# Side-chain preferences of a nanobody modelled against a putative DNA-binding protein

The most distinctive residue of this site is the methionine that begins the target chain, on a loop that reaches into the nanobody's framework. The target is a putative DNA-binding protein from Enterobacterales, possibly represented here by a single domain. All structures and binding outcomes below are computed predictions, not measurements.

Target sequence: MPVSDTPEQAENMRIRAELVTIINNWIEQQGFSQAQAASALGVTQPRISELARGKIQIFSIDKLITMMAHAGLHIQRIEVQYPHAA

Starting nanobody (VHH): QVQLVESGGGSVQAGGSLRLSCAASGTTSSIYTVGWFRQAPGKEREGVAALLTLLGRTYYADSVKGRFTVSLDNAKNTVYLQMNSLKPEDTALYYCAASPGVTSRPLRADLYDYWGQGTQVTVSA

A model of the two together, with the target as the first chain:
Amino acid sequence: MPVSDTPEQAENMRIRAELVTIINNWIEQQGFSQAQAASALGVTQPRISELARGKIQIFSIDKLITMMAHAGLHIQRIEVQYPHAA
Amino acid sequence: QVQLVESGGGSVQAGGSLRLSCAASGTTSSIYTVGWFRQAPGKEREGVAALLTLLGRTYYADSVKGRFTVSLDNAKNTVYLQMNSLKPEDTALYYCAASPGVTSRPLRADLYDYWGQGTQVTVSA
């Protein structure tokens, strides 16, 4: 069902999906209202509504990382799967 | 616009298996969440299984964990629900659903934009 984007865009969208999922799970864990989430993430309430619906096309990776940093969410480690030698 | 058509429903004895299919057509390129829901007579519609298409992450209702498997064939634009060890309580009308969003609550029906017509599954004791 996902579009046949270039491999580069597909990877970008996959990372957005991961970060959006992480942020939304954190909002739920904290029990935040949309207003509280907006304050914690440094964005407007309409942006939180769009985030809650998982609209990954309108959130760049840069923006998602900025929102996480504002709330004190820090990425501790990035693990990469390397291609196998043929 | 996305159209979803379920198939593969039918009658089976308890302990049996069925595989449901959901063929998607239309503008499917931005569908990021797919799910299976069911509704028995007199009951609320409930989420059964879901898949985040970009992450491959799956979600299951507690009542079906270990028995049901959701999967996606991207080349065929088709979502499957493999149902094993079926019980009479699994009897319901099963719906396929799709969303253009990546949702953290993929078993909630109100988060889905597109719905199929449903296919009946009947499990006899």

Numbering runs sequentially along each chain, not by an antibody scheme. In the starting model, the target's Met1 lies among binder residues Ala24, Ile31, Val34 and Leu72. The binder's CDR2 leucines, Leu54 and Leu55, cover a target helix between Met13 and Glu18, while CDR1 and CDR3 meet the target around Gly54, Ile56 and Gln57. Every substitution is made in the binder, on the best design so far, called the current lead.

## 1. I31F, G101S and V102F

Ile31 in CDR1 rests on the target's Met1. In CDR3, Gly101 grazes target Arg53 and Gly54, while Val102 contacts target Ala17 and Ile56 and forms a backbone hydrogen bond with that same Gly54. With I31F, G101S and V102F in place, the binder is predicted to bind far worse. No reliable complex emerges. The phenylalanines may crowd their sites, but no single substitution can be blamed. The starting design remains the lead.

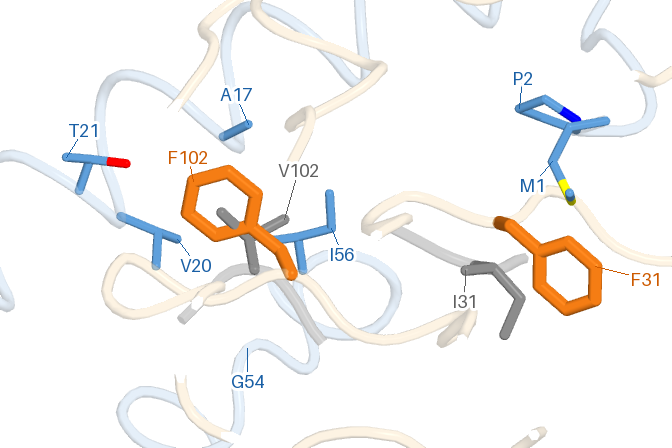
V102F and I31F near target Met1, Ala17 and Ile56, with old side chains gray, new ones orange and target residues blue. Only one of the repeated predictions is pictured each time, with dashes for its possible hydrogen bonds; only those that persist from model to model count as bonds in the text.

## 2. I31V and G101Y

Ile31 again starts against the target's Met1, and Gly101 offers target Arg53 and Gly54 no side chain. Following I31V and G101Y, the target is predicted to be bound better than by the current lead. Val31 reaches target Pro2 as well as Met1, and Tyr101 lies across target Arg53, Gly54 and Lys55. The larger residue probably covers previously unused surface, although either substitution could contribute. Both are carried forward.

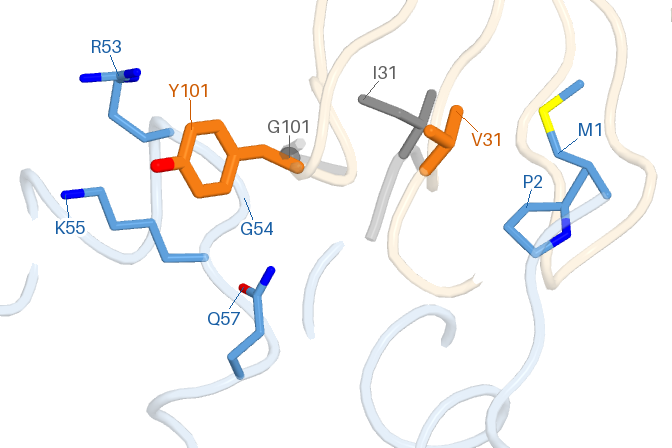
G101Y and I31V with target Met1, Pro2, Arg53, Gly54 and Lys55.

## 3. S30H

Ser30 in CDR1 only brushes the target's Pro2. With S30H, the binder matches the current lead in predicted binding. The histidine rests against target Gln57 and hydrogen-bonds to it, but such a bond may only replace one with water. Ser30 stays.

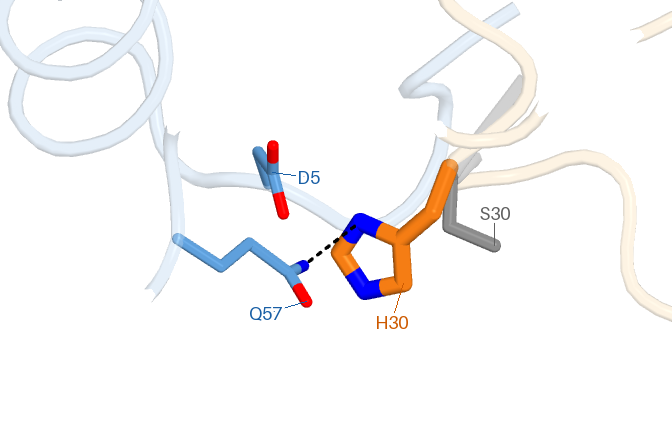
S30H beside target Asp5 and Gln57.

## 4. V31I and Y101I

Val31 contacts the target's Met1 and Pro2, and Tyr101 spans target Arg53 to Lys55. Together, V31I and Y101I are a predicted loss for binding. Ile31 keeps only target Met1, which binder Thr28 now also meets, and Ile101 keeps only target Gly54. Reduced coverage at either position could be responsible, and neither substitution is retained.

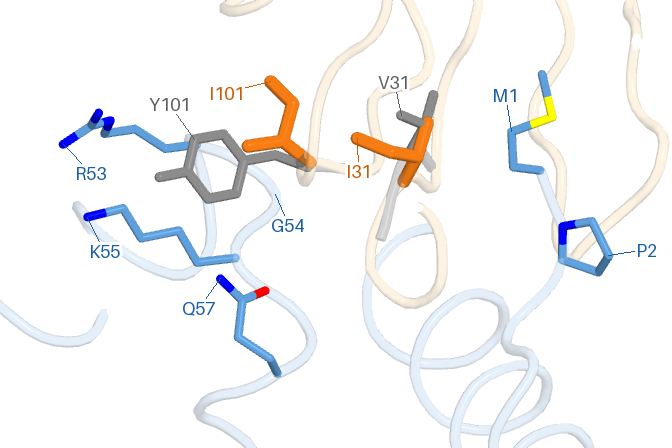
Y101I and V31I with target Met1, Pro2, Arg53, Gly54 and Lys55.

## 5. Y32W

Tyr32 in CDR1 sits against the target's Met13, Ile56 and Gln57. With Y32W in place, the model suggests that the binder binds worse. Tryptophan touches the same residues, so the contacts do not explain the result, though its broader ring may fit less comfortably. The tyrosine is kept.

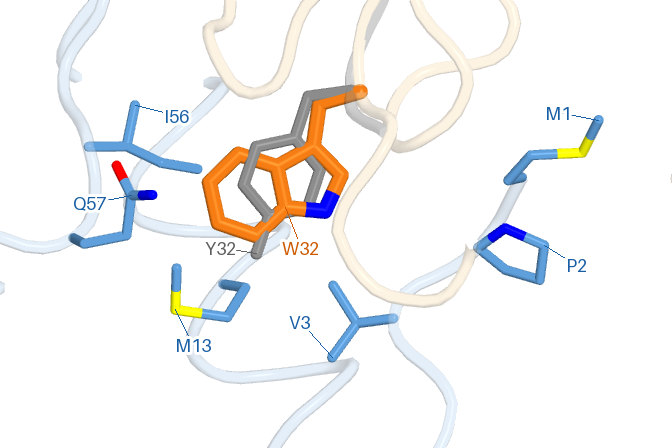
Y32W among target Met13, Ile56 and Gln57.

## 6. S30E, Y32P and L52S

Ser30 and the CDR2 residue Leu52 lightly touch target Pro2 and Thr21, respectively, while Tyr32 contacts target Met13, Ile56 and Gln57. Following S30E, Y32P and L52S, the target is expected to be bound far worse than by the current lead. Glu30 just reaches target Gln57, and neither Pro32 nor Ser52 holds a stable contact. Losing the ring while constraining the CDR1 backbone is a plausible, though unisolated, cause. All three are discarded.

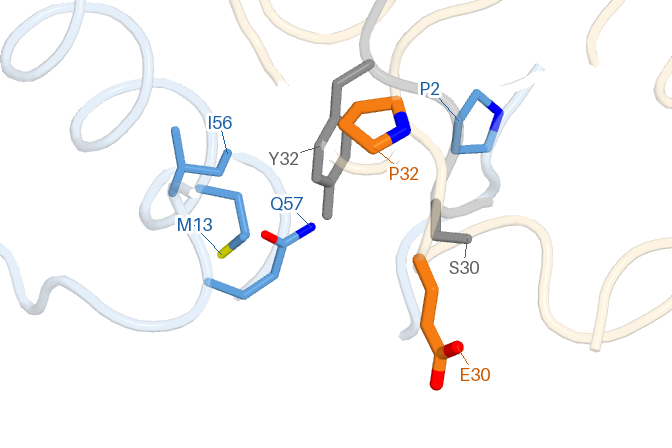
Y32P and S30E near target Pro2, Met13, Ile56 and Gln57.

## 7. T28I, Y32V and Y101S

Thr28 in CDR1 skims the target's Met1 and Pro2. Tyr32 covers target Met13, Ile56 and Gln57, and Tyr101 covers target Arg53 to Lys55. With T28I, Y32V and Y101S, the binder underperforms the current lead by a wide margin in prediction. The model cannot place it with confidence. Shrinking both tyrosines probably removes much of the packing surface, although T28I may also matter. The lead is unchanged.

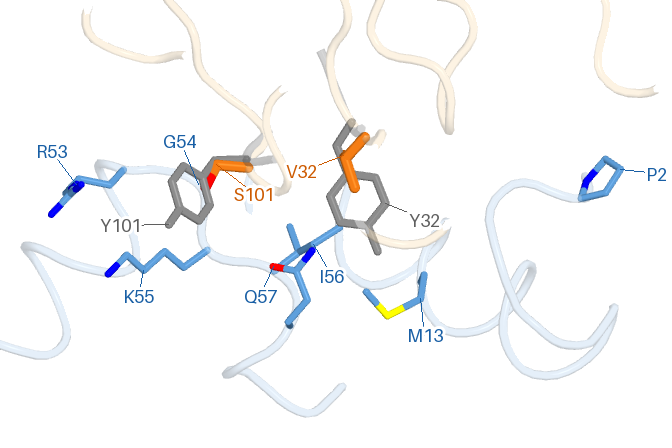
Y101S and Y32V with target Met13 and the stretch from Arg53 to Gln57.

## 8. Y32M

Here Tyr32, which bridges the target's Met13, Ile56 and Gln57, is replaced alone. Y32M is a computed loss for binding. Methionine retains only a faint contact with target Ile56, suggesting that a flexible hydrophobic chain cannot replace the flat ring. Tyr32 remains.

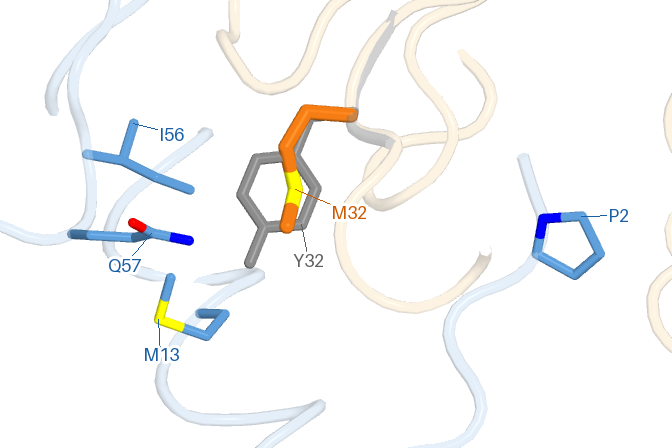
Y32M beside target Met13, Ile56 and Gln57.

## 9. V34I and L55N

Val34 in CDR1 touches the target's Met1, and Leu55 lies along target Arg14, Ala17 and Glu18. With V34I and L55N in place, the binder is modelled as binding far worse. No dependable binding arrangement is found. Polar asparagine may suit the alanine and its neighbours' aliphatic stems poorly, or isoleucine may crowd the target's methionine. Neither is adopted.

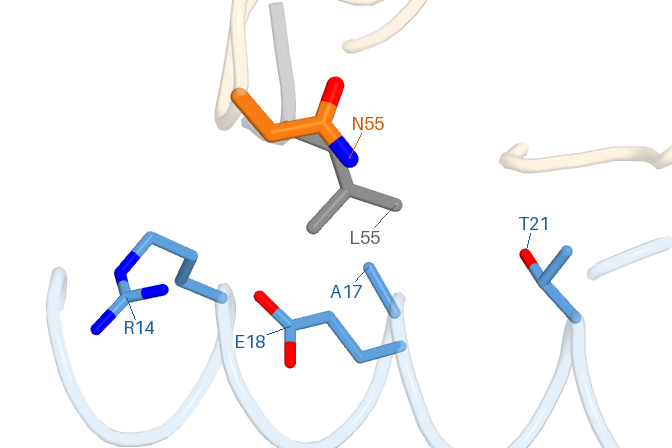
L55N near target Arg14, Ala17, Glu18 and Thr21.

## 10. S29N

In the current lead, Ser29 of CDR1 makes glancing contact with the target's Pro2 and Val3. Following S29N, the target is predicted to be bound about as well as before. Asparagine brushes target Met1, Pro2, Ser4 and Asp5, apparently too lightly to matter. It is not carried forward.

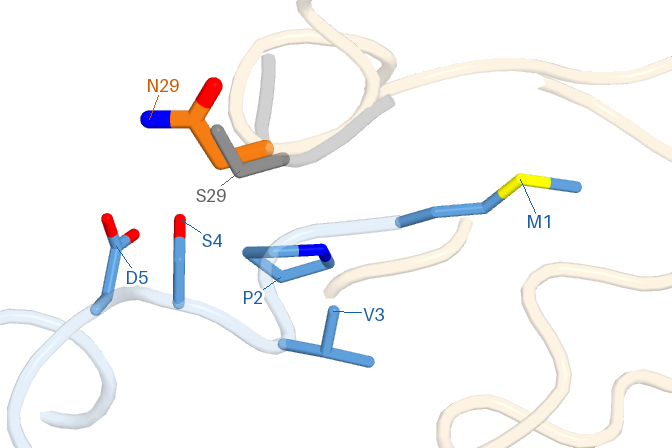
S29N alongside the target segment from Met1 to Asp5.

## 11. T103L

Thr103 in CDR3 makes only marginal contact with the target's Arg53. With T103L, the binder outperforms the current lead in predicted binding. Leucine touches that arginine just as lightly, so the local contacts offer no explanation. Elsewhere, framework Asn77 gains a hydrogen bond to the backbone of target Met1, which may reflect a small shift in how the binder sits. This variant becomes the lead.

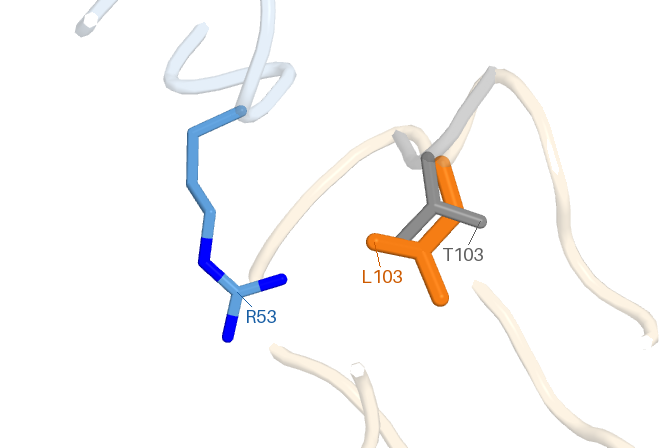
T103L next to target Arg53.

## 12. V34M, Y101G and V102L

Val34 contacts the target's Met1, Tyr101 covers target Arg53 to Lys55, and Val102 meets target Ala17 and Ile56 while bonding to the target's Gly54 backbone. The combination of V34M, Y101G and V102L is a large predicted loss for binding. Met34 preserves its contact, and Leu102 preserves its own while adding packing against target Gly54. Gly101, however, only grazes the target loop, and binder Tyr32 loses target Met13. The missing side chain at 101 is the likeliest cause, though it is not tested alone. The lead stands.

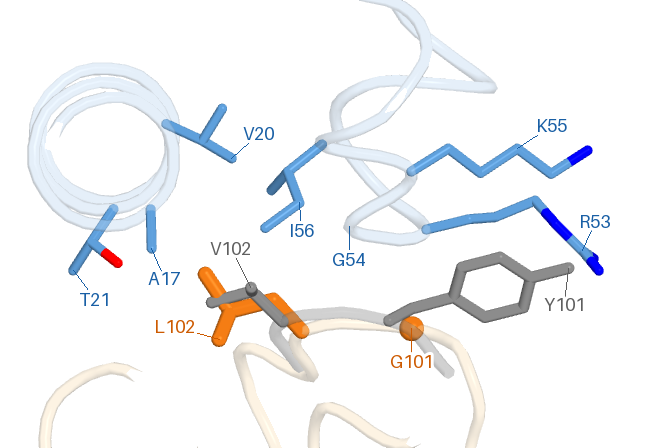
V102L and Y101G with target Ala17 and the stretch from Arg53 to Ile56.

## 13. S29P, V102L and S104R

Ser29 now shares a backbone hydrogen bond with the target's Met1. Val102 lies against target Ala17 and Ile56, bonded to the target's Gly54 backbone, and Ser104 in CDR3 hydrogen-bonds to target Asn24. With S29P, V102L and S104R in place, the binder is expected to bind better.

Pro29 has no lasting target contact, while Leu102 keeps the valine's interactions and also packs against target Gly54. Arg104 lies along target Asn24, hydrogen-bonds to Asn25 and forms a salt bridge with Glu28, a natural match for its long stem and charged tip. Binder Ser30 and Tyr32 gain hydrogen bonds to target Asp5. Binder Leu72 moves from target Met1 to Pro2, which binder Leu54 releases, and binder Arg57 loses its salt bridge with target Glu18. Credit cannot be divided among the three substitutions, and all are carried forward.

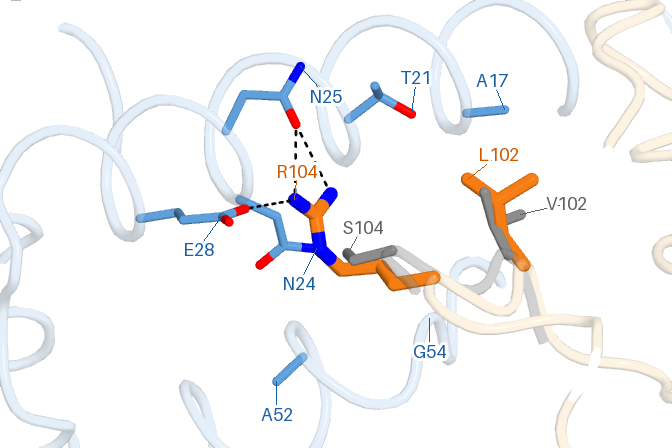
V102L and S104R with target Ala17, Asn24, Asn25, Glu28 and Gly54.

## 14. P29T

Pro29 has no persistent partner on the target. Following P29T, the target is predicted to be bound about as well as by the current lead. Threonine skims target Val3 and Ser4, while binder Thr53 and Leu72 lose target Pro2. Side-chain identity seems to matter little here, and proline stays.

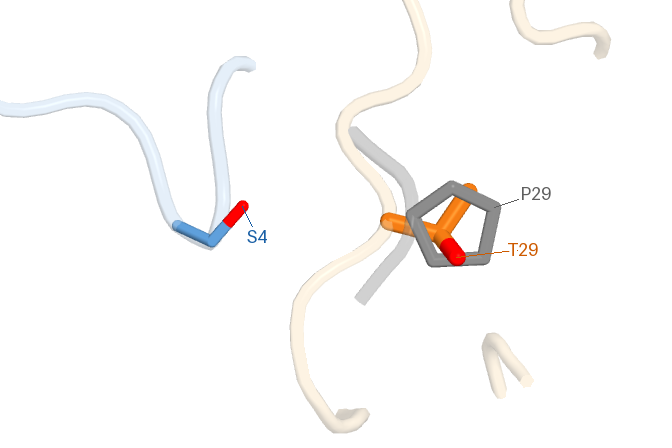
P29T near target Ser4.

## 15. S30D, Y32F and R104I

Ser30 and Tyr32 both hydrogen-bond to the target's Asp5, and Tyr32 also contacts target Met13 and Ile56. Arg104 engages target Asn24, Asn25 and Glu28. With S30D, Y32F and R104I, the binder falls far below the current lead in predicted binding.

Both bonds to target Asp5 disappear: Phe32 still packs but lacks the hydroxyl, and Asp30 brings a like charge. Ile104 contacts target Asn24 and Ala52 without polar bonds, although binder Arg105 takes over the salt bridge with target Glu28. Packing on target Pro2 and Arg14 also thins. The lost polar interactions probably matter collectively, and none of the substitutions is kept.

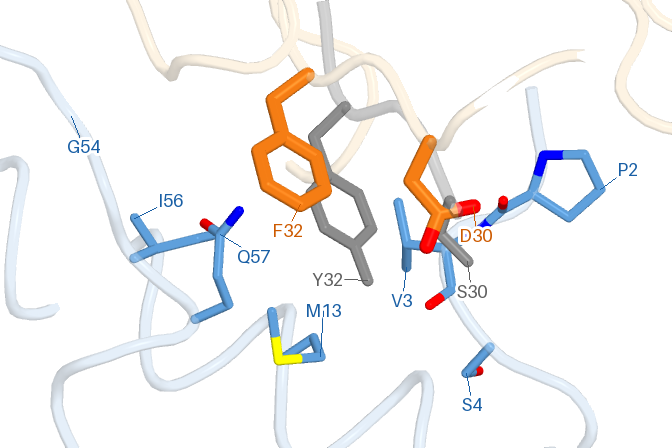
Y32F and S30D near target Pro2, Val3, Met13, Ile56 and Gln57.

## 16. Y101L

Tyr101 now rests on the target's Gly54, Lys55 and Gln57. Y101L is predicted to be roughly binding-neutral. Leucine loses target Gln57 but still covers Gly54 and Lys55, suggesting that reach across this loop matters more than aromaticity. The lead keeps its tyrosine.

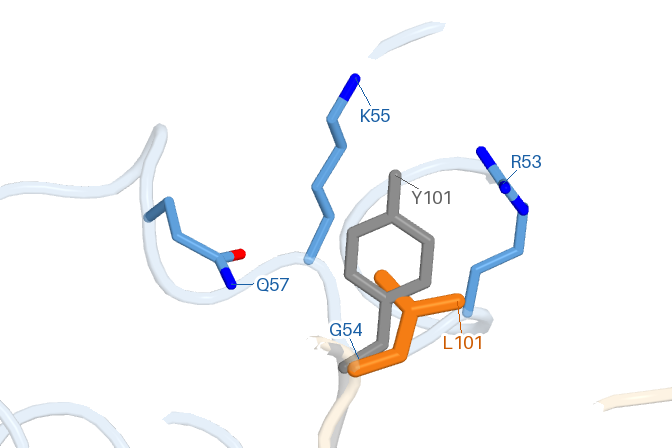
Y101L with target Arg53, Gly54, Lys55 and Gln57.

## What the predictions favor

The best design is variant 13, which carries S29P, I31V, G101Y, V102L, T103L and S104R. It has a confidently modelled interface and is predicted to bind far better than the starting nanobody.

Final sequence: QVQLVESGGGSVQAGGSLRLSCAASGTTPSVYTVGWFRQAPGKEREGVAALLTLLGRTYYADSVKGRFTVSLDNAKNTVYLQMNSLKPEDTALYYCAASPYLLRRPLRADLYDYWGQGTQVTVSA

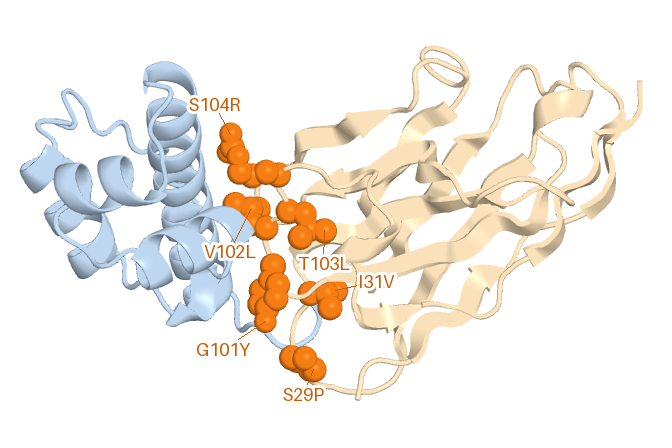
The final complex, with the target pale blue, the binder pale orange and side chains that differ from the start as orange spheres.

In CDR1, the predictions favor tyrosine at 32, with its ring against target Met13 and Ile56 and a hydrogen bond, shared with binder Ser30, to target Asp5. Tryptophan and methionine each fare worse there, whereas position 29 is permissive. The target's Met1 is held by binder Ala24, Val31, Asn77 and Val79, and variants that enlarge position 31 or 34 fare worse, though always alongside other substitutions. In CDR2, Leu54 and Leu55 supply nonpolar cover around target Ala17.

In CDR3, the predictions favor tyrosine or leucine at 101 to span target Gly54 and Lys55. Position 102 suits valine or leucine, with its backbone bonded to target Gly54. Leucine is preferred to threonine at 103, for reasons that remain unclear, and arginine at 104 complements target Asn24, Asn25 and Glu28.

On the weaker evidence of combined substitutions, the choices to avoid are small residues at 32 or 101, isoleucine at 101, phenylalanine at 102, asparagine at 55, acidic residues at 30, and removal of the polar groups facing the target's Asp5 and Glu28.